Antibody substitutions against an archaeal DUF5678 domain-containing protein

The antibody Fv described here covers a mixed surface on its target, a DUF5678 domain-containing protein from Archaea. A largely hydrophobic strand lies beside a helix bearing glutamates, with polar and charged residues around the rim. All structures and binding effects below come from prediction, and none has been measured.

Target sequence: MVEQMPMNNEEVKESQDDIKNDQWLKENYIDLITDYPNQWIAVLQQKVIATSISKGQVEKEAKEIAGEKQFSLYFIEPSDIMP

Starting antibody: VH: EVKLVESGGGLVKPGGSLKLSCAASGFILGNFDMSWVRQTADKRLEWVASITKRGKTTYSGSVKGRFTISRDIARNILYLQMSSLRSEDTAMYYCARQVPALPILRYWGQGTLVTVSA VL: DVVVTQTPLSLPVSLGDQASISCRSSQSLVDSDGDNNLEWYLQKPGQSPKLLIYKASDRISGVPDRFSGSGSGTDFTLKISRVEAEDLGVYYCFQGYTSKFTFGGGTKLEIK

The predicted pose of the binder on its target:
């Protein structure tokens, strides 16, 4: 949940990327629990670019693709109920 | 660490059969789309077949009806069953793992050589 | 099937020169998100192909910024601003936008 750090003007863009990915996650949650149950996923610009049971592995694979671009991390729990 | 190791290549006569294996480690094979890609002696690359994480298969026109992609999820092995082999199937065969939502072949094995010759 | 056509097939250069490789697709590779689904791979001697650039212009981490991809729709270019000896090998463009993936014919980059 909370990955919040004190934000400055340069970090506002990164927060907005997270907001877009969060909204995308909510809109696609049924597909995501079907495709990635019980896995970490990395999401870059509303696309899943890595998945693994290991958070560290997901971060490593995602960083290789994303470079300096920011990506969001989620753990997909099939038992979570969509609002 | 993601690693892919192909095996099962060799010399076979036209009309023959061969089964290639790709041993995967560092990830759960059943969670990814996988592909076979081949490279002929002139260095051309040709996609051969893919299998999605849900088991749906697709084939290039050159191999459809002759090759079957499959997998053993419990053993983490991808397969390519080749039959009715032709001389033009002579190539280095690579397996590759795709990025989940992008049609990108991010991780490749080292390949296994198949030679079809009379 | 989508055909991707790569030119030139052989590209001899001197170290420090700019190199430019063209890839043309028989149909547009732009998806509904506006992304160009064209990749560039490099195969160095004795190695498997390695991804350099995806979505026409995005470099994989660790790829030097002297590599740049450009283009949209059907016409794409890979440029190397200052060729180094480590850049030798065969470059391939690739499309996976359709269900049947296709590679370009390859461009061999070689030092004069």
């Amino acid at each position: 949940m909370v990955e919040q750090m004190p934000m400055n003007n340069e970090e506002v863009k990164e927060s907005q990327d997270d907001i877009k990915n969060d909204q995308w996650l909510k809109e696609n949650y049924i597909d995501l629990i079907t495709d990635y149950p019980n896995q970490w996923i990395a999401v870059l610009q509303q696309k899943v670019i890595a998945t693994s049971i290991s958070k560290g592995q997901v971060e490593k694979e995602a960083k290789e693709i994303a470079g300096e671009k920011q990506f969001s991390l989620y753990f997909i729990e099939p038992s979570d109920i969509m609002p | 660490e993601v690693k892919l190791v192909e095996s099962g290549g060799g010399l076979v006569k036209p009309g023959g059969s061969l089964k290639l294996s790709c041993a995967a480690s560092g990830f759960i094979l059943g969670n990814f789309d996988m592909s076979w890609v081949r490279q002929t002696a002139d260095k051309r690359l040709e996609w051969v077949a893919s299998i999605t994480k849900r088991g749906k298969t697709t084939y290039s026109g050159s191999v459809k009806g002759r090759f079957t992609i499959s997998r053993d999820i419990a053993r983490n092995i991808l397969y390519l069953q080749m039959s009715s082999l032709r001389s033009e199937d002579t190539a280095m065969y690579y397996c590759a793992r795709q990025v989940p939502a992008l049609p990108i072949l991010r991780y490749w094995g080292q390949g296994t050589l198949v030679t079809v010759s009379a | 099937d989508v055909v991707v056509t790569q030119t030139p097939l052989s590209l001899p250069v001197s170290l420090g020169d700019q190199a430019s490789i063209s890839c043309r697709s028989s149909q547009s590779l732009v998806d509904s998100d506006g992304d160009n689904n064209l990749e560039w791979y490099l195969q160095k001697p004795g190695q498997s192909p390695k991804l350099l650039i995806y979505k026409a212009s995005d470099r994989i981490s660790g790829v030097p910024d002297r590599f740049s991809g450009s283009g949209s729709g059907t016409d794409f270019t890979l440029k190397i601003s200052r060729v180094e000896a480590e850049d030798l090998g065969v470059y391939y463009c690739f499309q996976g936008y359709t269900s049947k993936f296709t590679f370009g014919g390859g461009t061999k980059l070689e030092i004069k």

Residues are numbered sequentially along each chain, not by an antibody numbering scheme. Each variant is made from, and compared with, the best design so far, called the template.

(1) Heavy-chain Ala101Trp changes a CDR-H3 alanine that rests against the target's Lys47 and Val48 and shares a backbone hydrogen bond with Val48. The variant should bind far less tightly than the template. It has no reliable modelled pose, perhaps because the broad, rigid indole cannot fit where the two backbones meet.

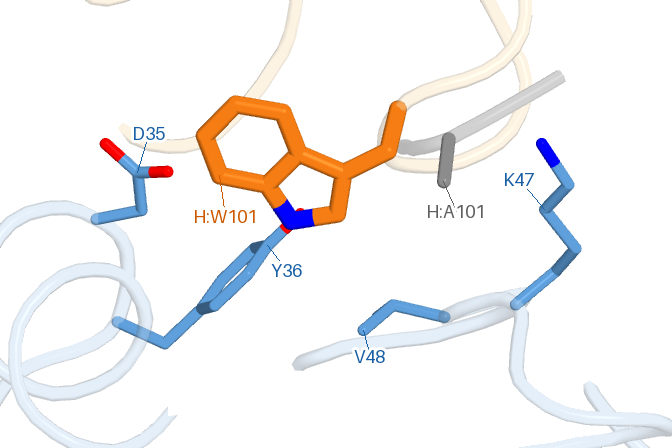
Heavy-chain Ala101Trp laid onto the template's pose near target Asp35, Tyr36, Lys47 and Val48, with the old side chain gray, the new one orange and target residues blue. In every panel, a dashed line is a polar contact in that particular model; the text follows the consensus of the predictions, so the two can differ.

(2) Light-chain Asp58Ala removes a CDR-L2 carboxylate that forms a salt bridge with the target's Lys69. This greatly weakens the predicted association, and no convincing pose emerges. Alanine cannot pair with lysine, so the bridge probably helps anchor this edge.

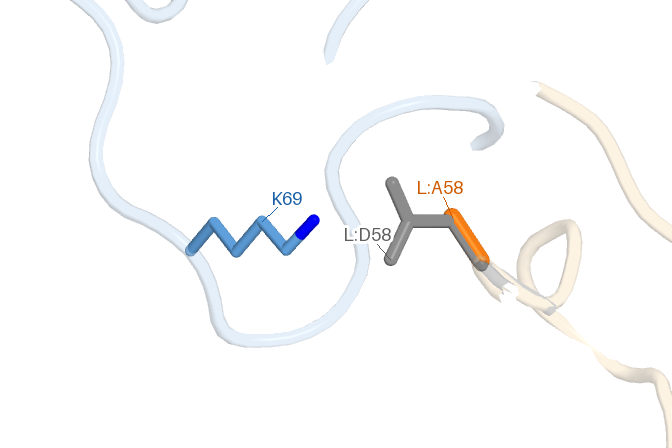
Light-chain Asp58Ala laid onto the template's pose near target Lys69.

(3) Heavy-chain Phe32Arg/light-chain Ser61Leu replaces a ring lying against the target's Thr51 and a serine whose backbone hydrogen-bonds to the target's Glu64. The pair is predicted to be much worse than the template. With no dependable pose and both substitutions made together, neither can be singled out.

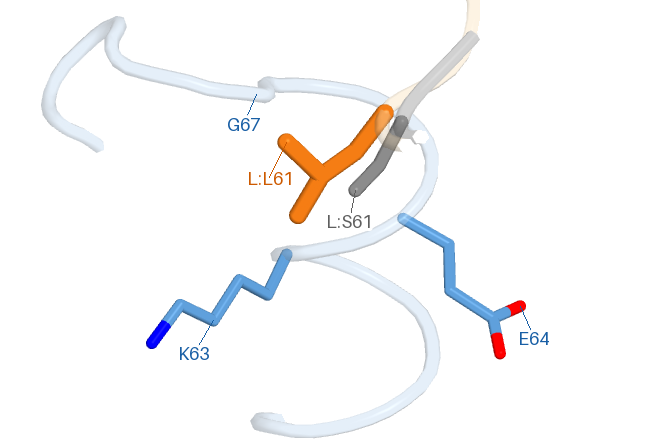
Light-chain Ser61Leu laid onto the template's pose near target Lys63, Glu64 and Gly67.

(4) Heavy-chain Pro100Gly removes a CDR-H3 ring nestled among the target's Tyr36, Val48, Ile49 and Ala50. Binding is expected to fall sharply, and the placement of the antibody becomes uncertain. Glycine probably both empties a hydrophobic site and loosens the loop.

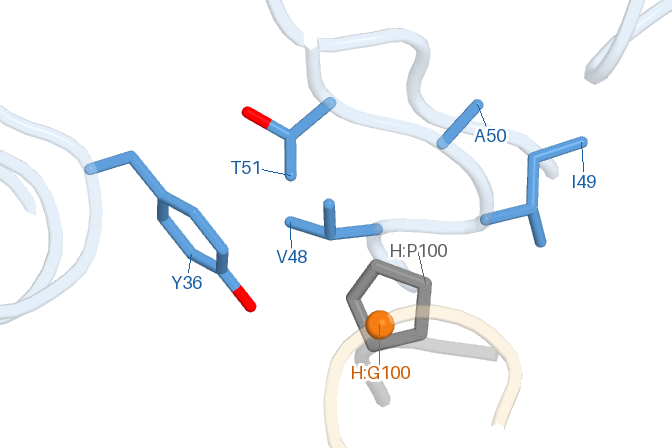
Heavy-chain Pro100Gly laid onto the template's pose near target Tyr36 and Val48 to Thr51.

(5) Heavy-chain Pro100Val puts a branched hydrocarbon in place of the same ring. The predicted effect is strongly detrimental, again without a trustworthy pose. Since valine is nonpolar and similar in size, the site seems to need proline's particular shape or backbone constraint.

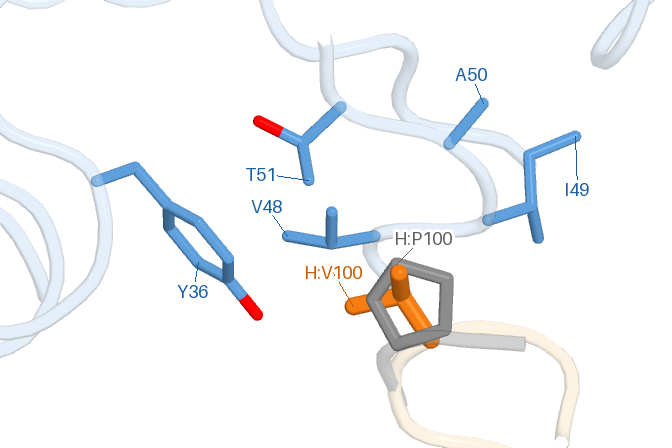
Heavy-chain Pro100Val near target Tyr36 and Val48 to Thr51.

(6) Heavy-chain Arg106Pro gives up a CDR-H3 salt bridge with the target's Glu64. The substitution is predicted to enhance affinity, and this variant becomes the template. Proline now lies against the target's Ile65. That nonpolar contact, possibly with a stiffer loop, appears to be worth more than the charge pair.

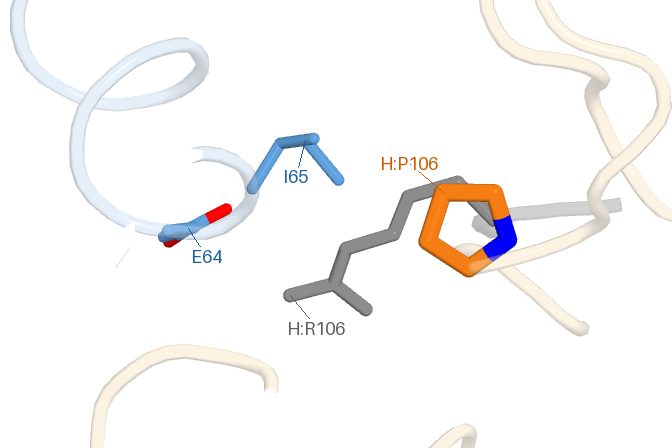
Heavy-chain Arg106Pro near target Glu64 and Ile65.

(7) Heavy-chain Gly26Asp/light-chain Tyr97Leu alters CDR-H1 and CDR-L3 residues that make no lasting contact with the target. The variant should bind more tightly than the template, and both substitutions are carried forward. The aspartate only grazes the target's Gln57 and the leucine has no stable partner, so the contacts do not explain the gain or say which substitution provides it.

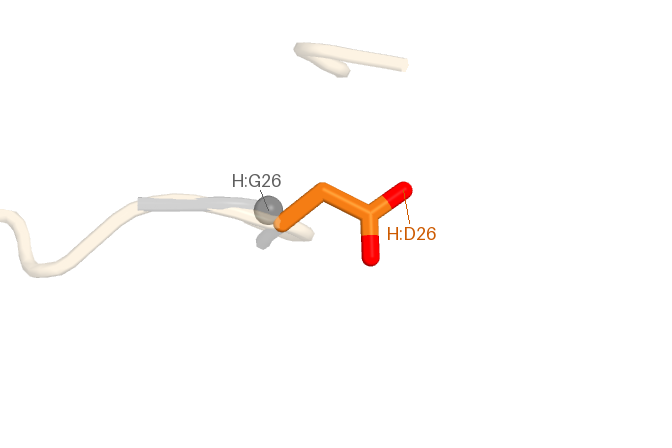
Heavy-chain Gly26Asp, with no target residue close enough to be drawn.

(8) Heavy-chain Ala101Glu returns to the alanine beside the target's Lys47 and Val48. It strengthens the predicted association and joins the template. Glutamate keeps the old contacts and adds hydrogen bonds to the target's Tyr36 and the Val48 backbone, which apparently outweigh the like charge of nearby target Asp35. Unlike tryptophan, a slender, flexible side chain seems able to reach these partners without crowding.

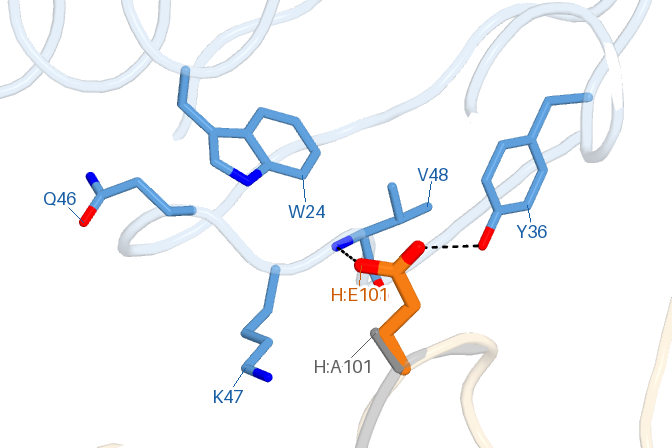
Heavy-chain Ala101Glu near target Trp24, Tyr36, Gln46, Lys47 and Val48.

(9) Heavy-chain Phe32Tyr/Glu101Ala adds a hydroxyl to the ring on the target's Thr51 and removes the carboxylate bonded to the target's Tyr36 and Val48. The pair is predicted to be much worse than the template. Tyrosine gains a hydrogen bond to the Thr51 backbone, but the glutamate's side-chain bonds vanish and heavy-chain Pro100 loses touch with Tyr36. Variant 8 suggests that the return to alanine contributes, while tyrosine's own effect remains unknown.

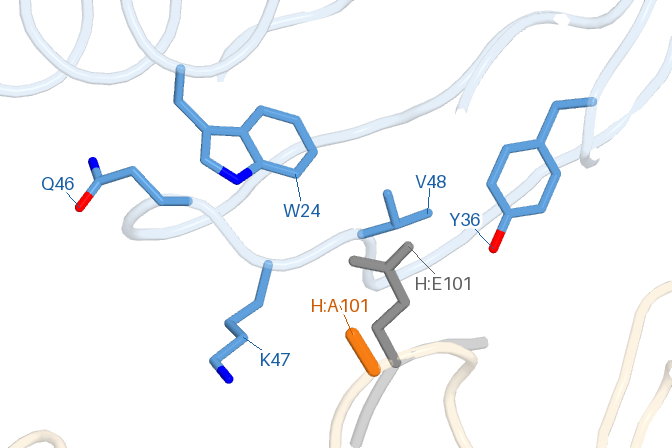
Heavy-chain Glu101Ala near target Trp24, Tyr36, Gln46, Lys47 and Val48.

(10) Heavy-chain Val99Arg changes a CDR-H3 valine that sits against the target's Ile49 and Ile65. Binding is expected to drop steeply, and no credible pose is found. A long, charged side chain is probably hard to bury between these isoleucines.

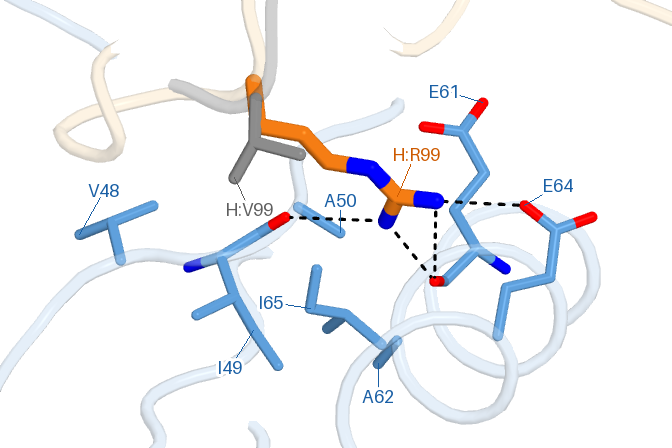
Heavy-chain Val99Arg near target Val48, Ile49, Ala50, Glu61, Glu64 and Ile65.

(11) Heavy-chain Lys53Tyr replaces a CDR-H2 lysine that leans on the target's Asp35 and hydrogen-bonds to its backbone. The predicted effect is detrimental. Tyrosine still touches and hydrogen-bonds to Asp35, but heavy-chain Glu101 loses its bond to the target's Tyr36. The lysine's positive charge may help Glu101 sit close to the acidic Asp35.

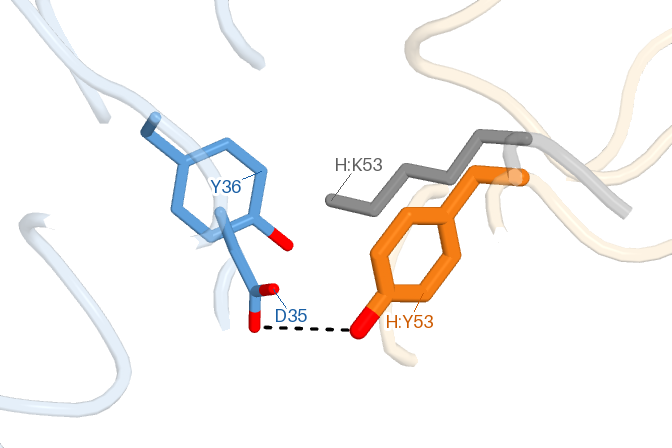
Heavy-chain Lys53Tyr near target Asp35 and Tyr36.

(12) Heavy-chain Tyr107Ser/light-chain Tyr54Asp removes two rings. The first hydrogen-bonds to the target's Glu64, and the second, a framework residue, covers the target's Ile65 and bonds to its backbone. The pair is predicted to reduce affinity. Neither shorter replacement holds a contact, and although light-chain Ile60 now meets Glu64, light-chain Lys55 comes near the like-charged target Lys69. Either loss could be responsible.

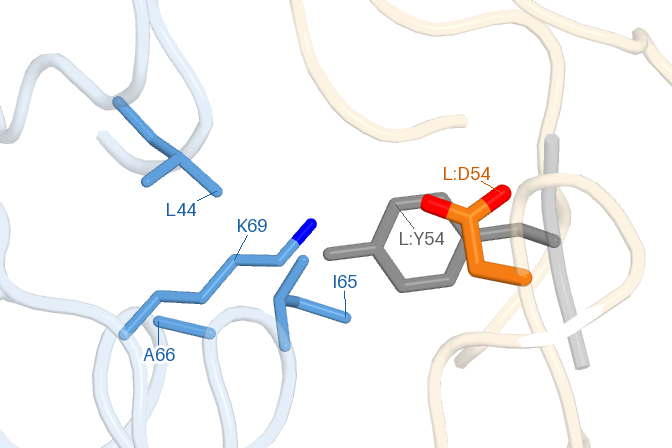
Light-chain Tyr54Asp near target Leu44, Ile65, Ala66 and Lys69.

(13) Light-chain Ser61Arg lengthens the CDR-L2 residue that touches the target's Glu64 and shares a backbone hydrogen bond with it. The variant should bind about as well as the template, which is retained. Arginine keeps that bond and reaches the target's Lys63, while heavy-chain Tyr107 loses its bond to Glu64. The backbone contact may matter more here than the side chain.

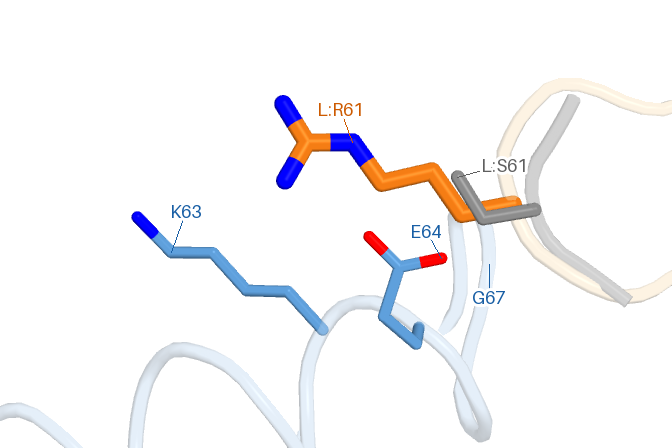
Light-chain Ser61Arg near target Lys63, Glu64 and Gly67.

(14) Heavy-chain Arg97Asp/Pro106Gly reverses the charge paired with the target's Glu61 and removes the ring resting on the target's Ile65. This severely weakens the predicted association and leaves the pose unresolved. Repulsion from Glu61 and a slacker, less hydrophobic loop are both plausible causes, and the variant cannot separate them.

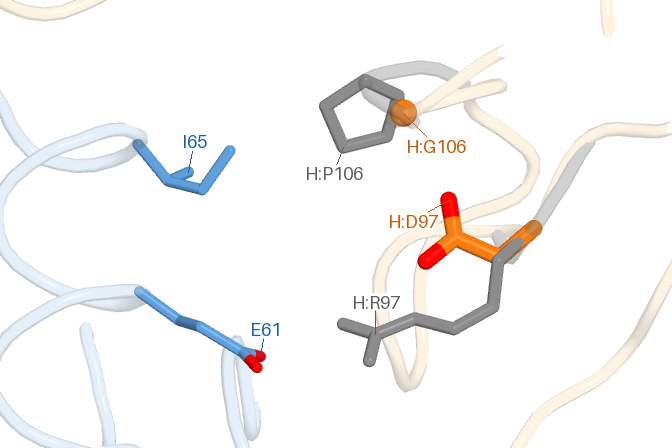
Heavy-chain Arg97Asp/Pro106Gly laid onto the template's pose near target Glu61 and Ile65.

(15) Heavy-chain Phe32Asp/Leu102Ile changes the ring on the target's Thr51 and a leucine lying along the target's Lys47 and Ile49. The pair is predicted to be worse than the template. Isoleucine keeps the leucine's partners, whereas aspartate leaves Thr51, and heavy-chain Pro100 parts from the target's Tyr36. The missing ring is the likelier cause, though it is not tested alone.

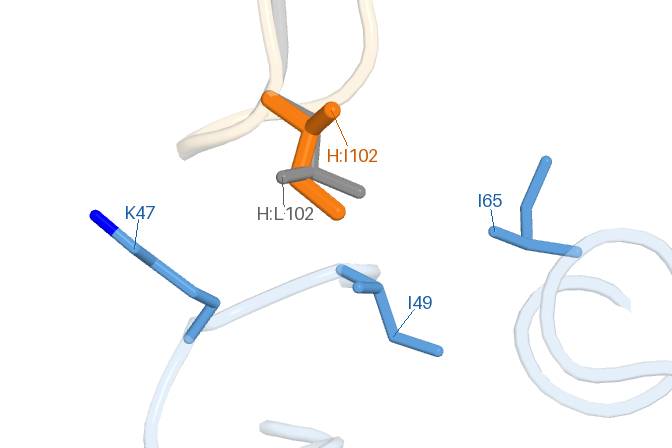
Heavy-chain Leu102Ile near target Lys47, Ile49 and Ile65.

(16) Light-chain Arg59Gly removes a CDR-L2 side chain at a position that only brushes the target's Ile65. Binding is expected to stay roughly level, so the template is unchanged. Glycine skims target Ile65 to Gly67, and light-chain Ile60 slips off Ile65. Heavy-chain Glu1 gains a salt bridge with the target's Lys60 but approaches its acidic Glu64. These shifts may simply cancel.

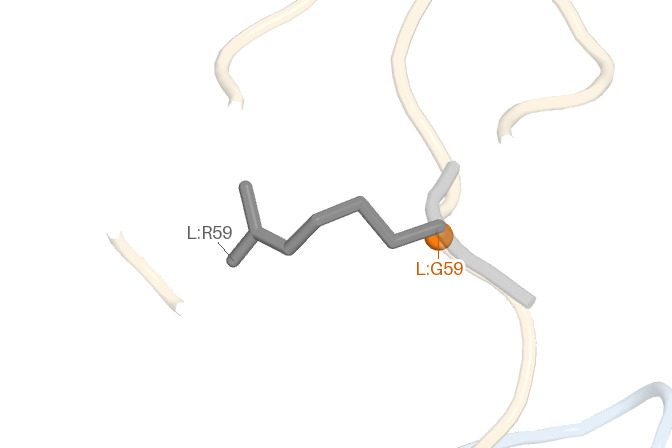
Light-chain Arg59Gly, with no target residue close enough to be drawn.

(17) Light-chain Ser61Asp places an acid at the serine that bonds, backbone to backbone, with the target's Glu64. The predicted effect is essentially neutral, and the substitution is not kept. Aspartate preserves the bond, touches the target's Gly67 and forms a salt bridge with its Lys63. Since opposite charges fare alike here, this position is probably too exposed for a charge pair to add much.

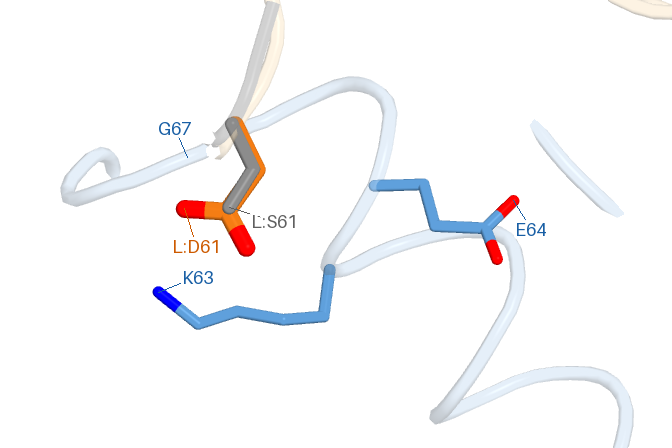
Light-chain Ser61Asp near target Lys63, Glu64 and Gly67.

The best design overall is variant 8, which carries heavy-chain Gly26Asp/Ala101Glu/Arg106Pro and light-chain Tyr97Leu. It is predicted to bind far better than the starting antibody, and its interface is modelled with confidence.

Final antibody: VH: EVKLVESGGGLVKPGGSLKLSCAASDFILGNFDMSWVRQTADKRLEWVASITKRGKTTYSGSVKGRFTISRDIARNILYLQMSSLRSEDTAMYYCARQVPELPILPYWGQGTLVTVSA VL: DVVVTQTPLSLPVSLGDQASISCRSSQSLVDSDGDNNLEWYLQKPGQSPKLLIYKASDRISGVPDRFSGSGSGTDFTLKISRVEAEDLGVYYCFQGLTSKFTFGGGTKLEIK

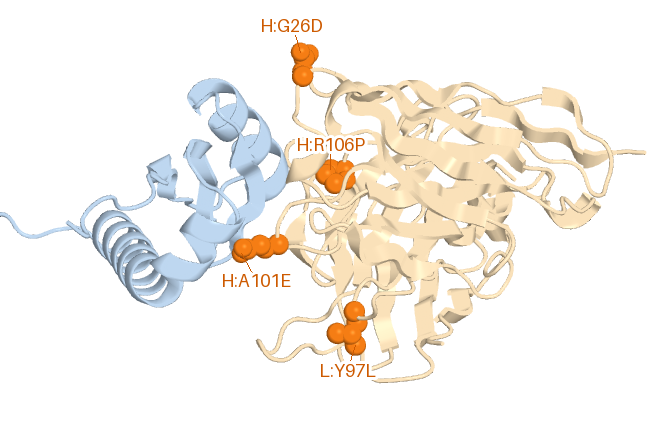
The whole final complex, with the target pale blue, the antibody pale orange and side chains that differ from the start shown as orange spheres.

The predictions favor a CDR-H3 that fits closely against the target's strand from Lys47 to Ala50 and the neighbouring Ile65. On the heavy chain, that means compact, nonpolar Val99, prolines at 100 and 106, and an aliphatic residue at 102. At heavy-chain 101 they favor glutamate, which adds side-chain hydrogen bonds to the backbone pairing with the target's Val48.

Around this core, they favor keeping light-chain Asp58 opposite the target's Lys69 and heavy-chain Lys53 beside its Asp35. Heavy-chain Phe32, Arg97 and Tyr107 and light-chain Tyr54 also look worth keeping, although they are changed only in pairs. Light-chain 59 and 61 appear tolerant but offer no predicted gain. The changes to avoid are a bulky ring at heavy-chain 101, arginine at heavy-chain 99, glycine or valine at heavy-chain 100, and loss of the acid facing the target's Lys69.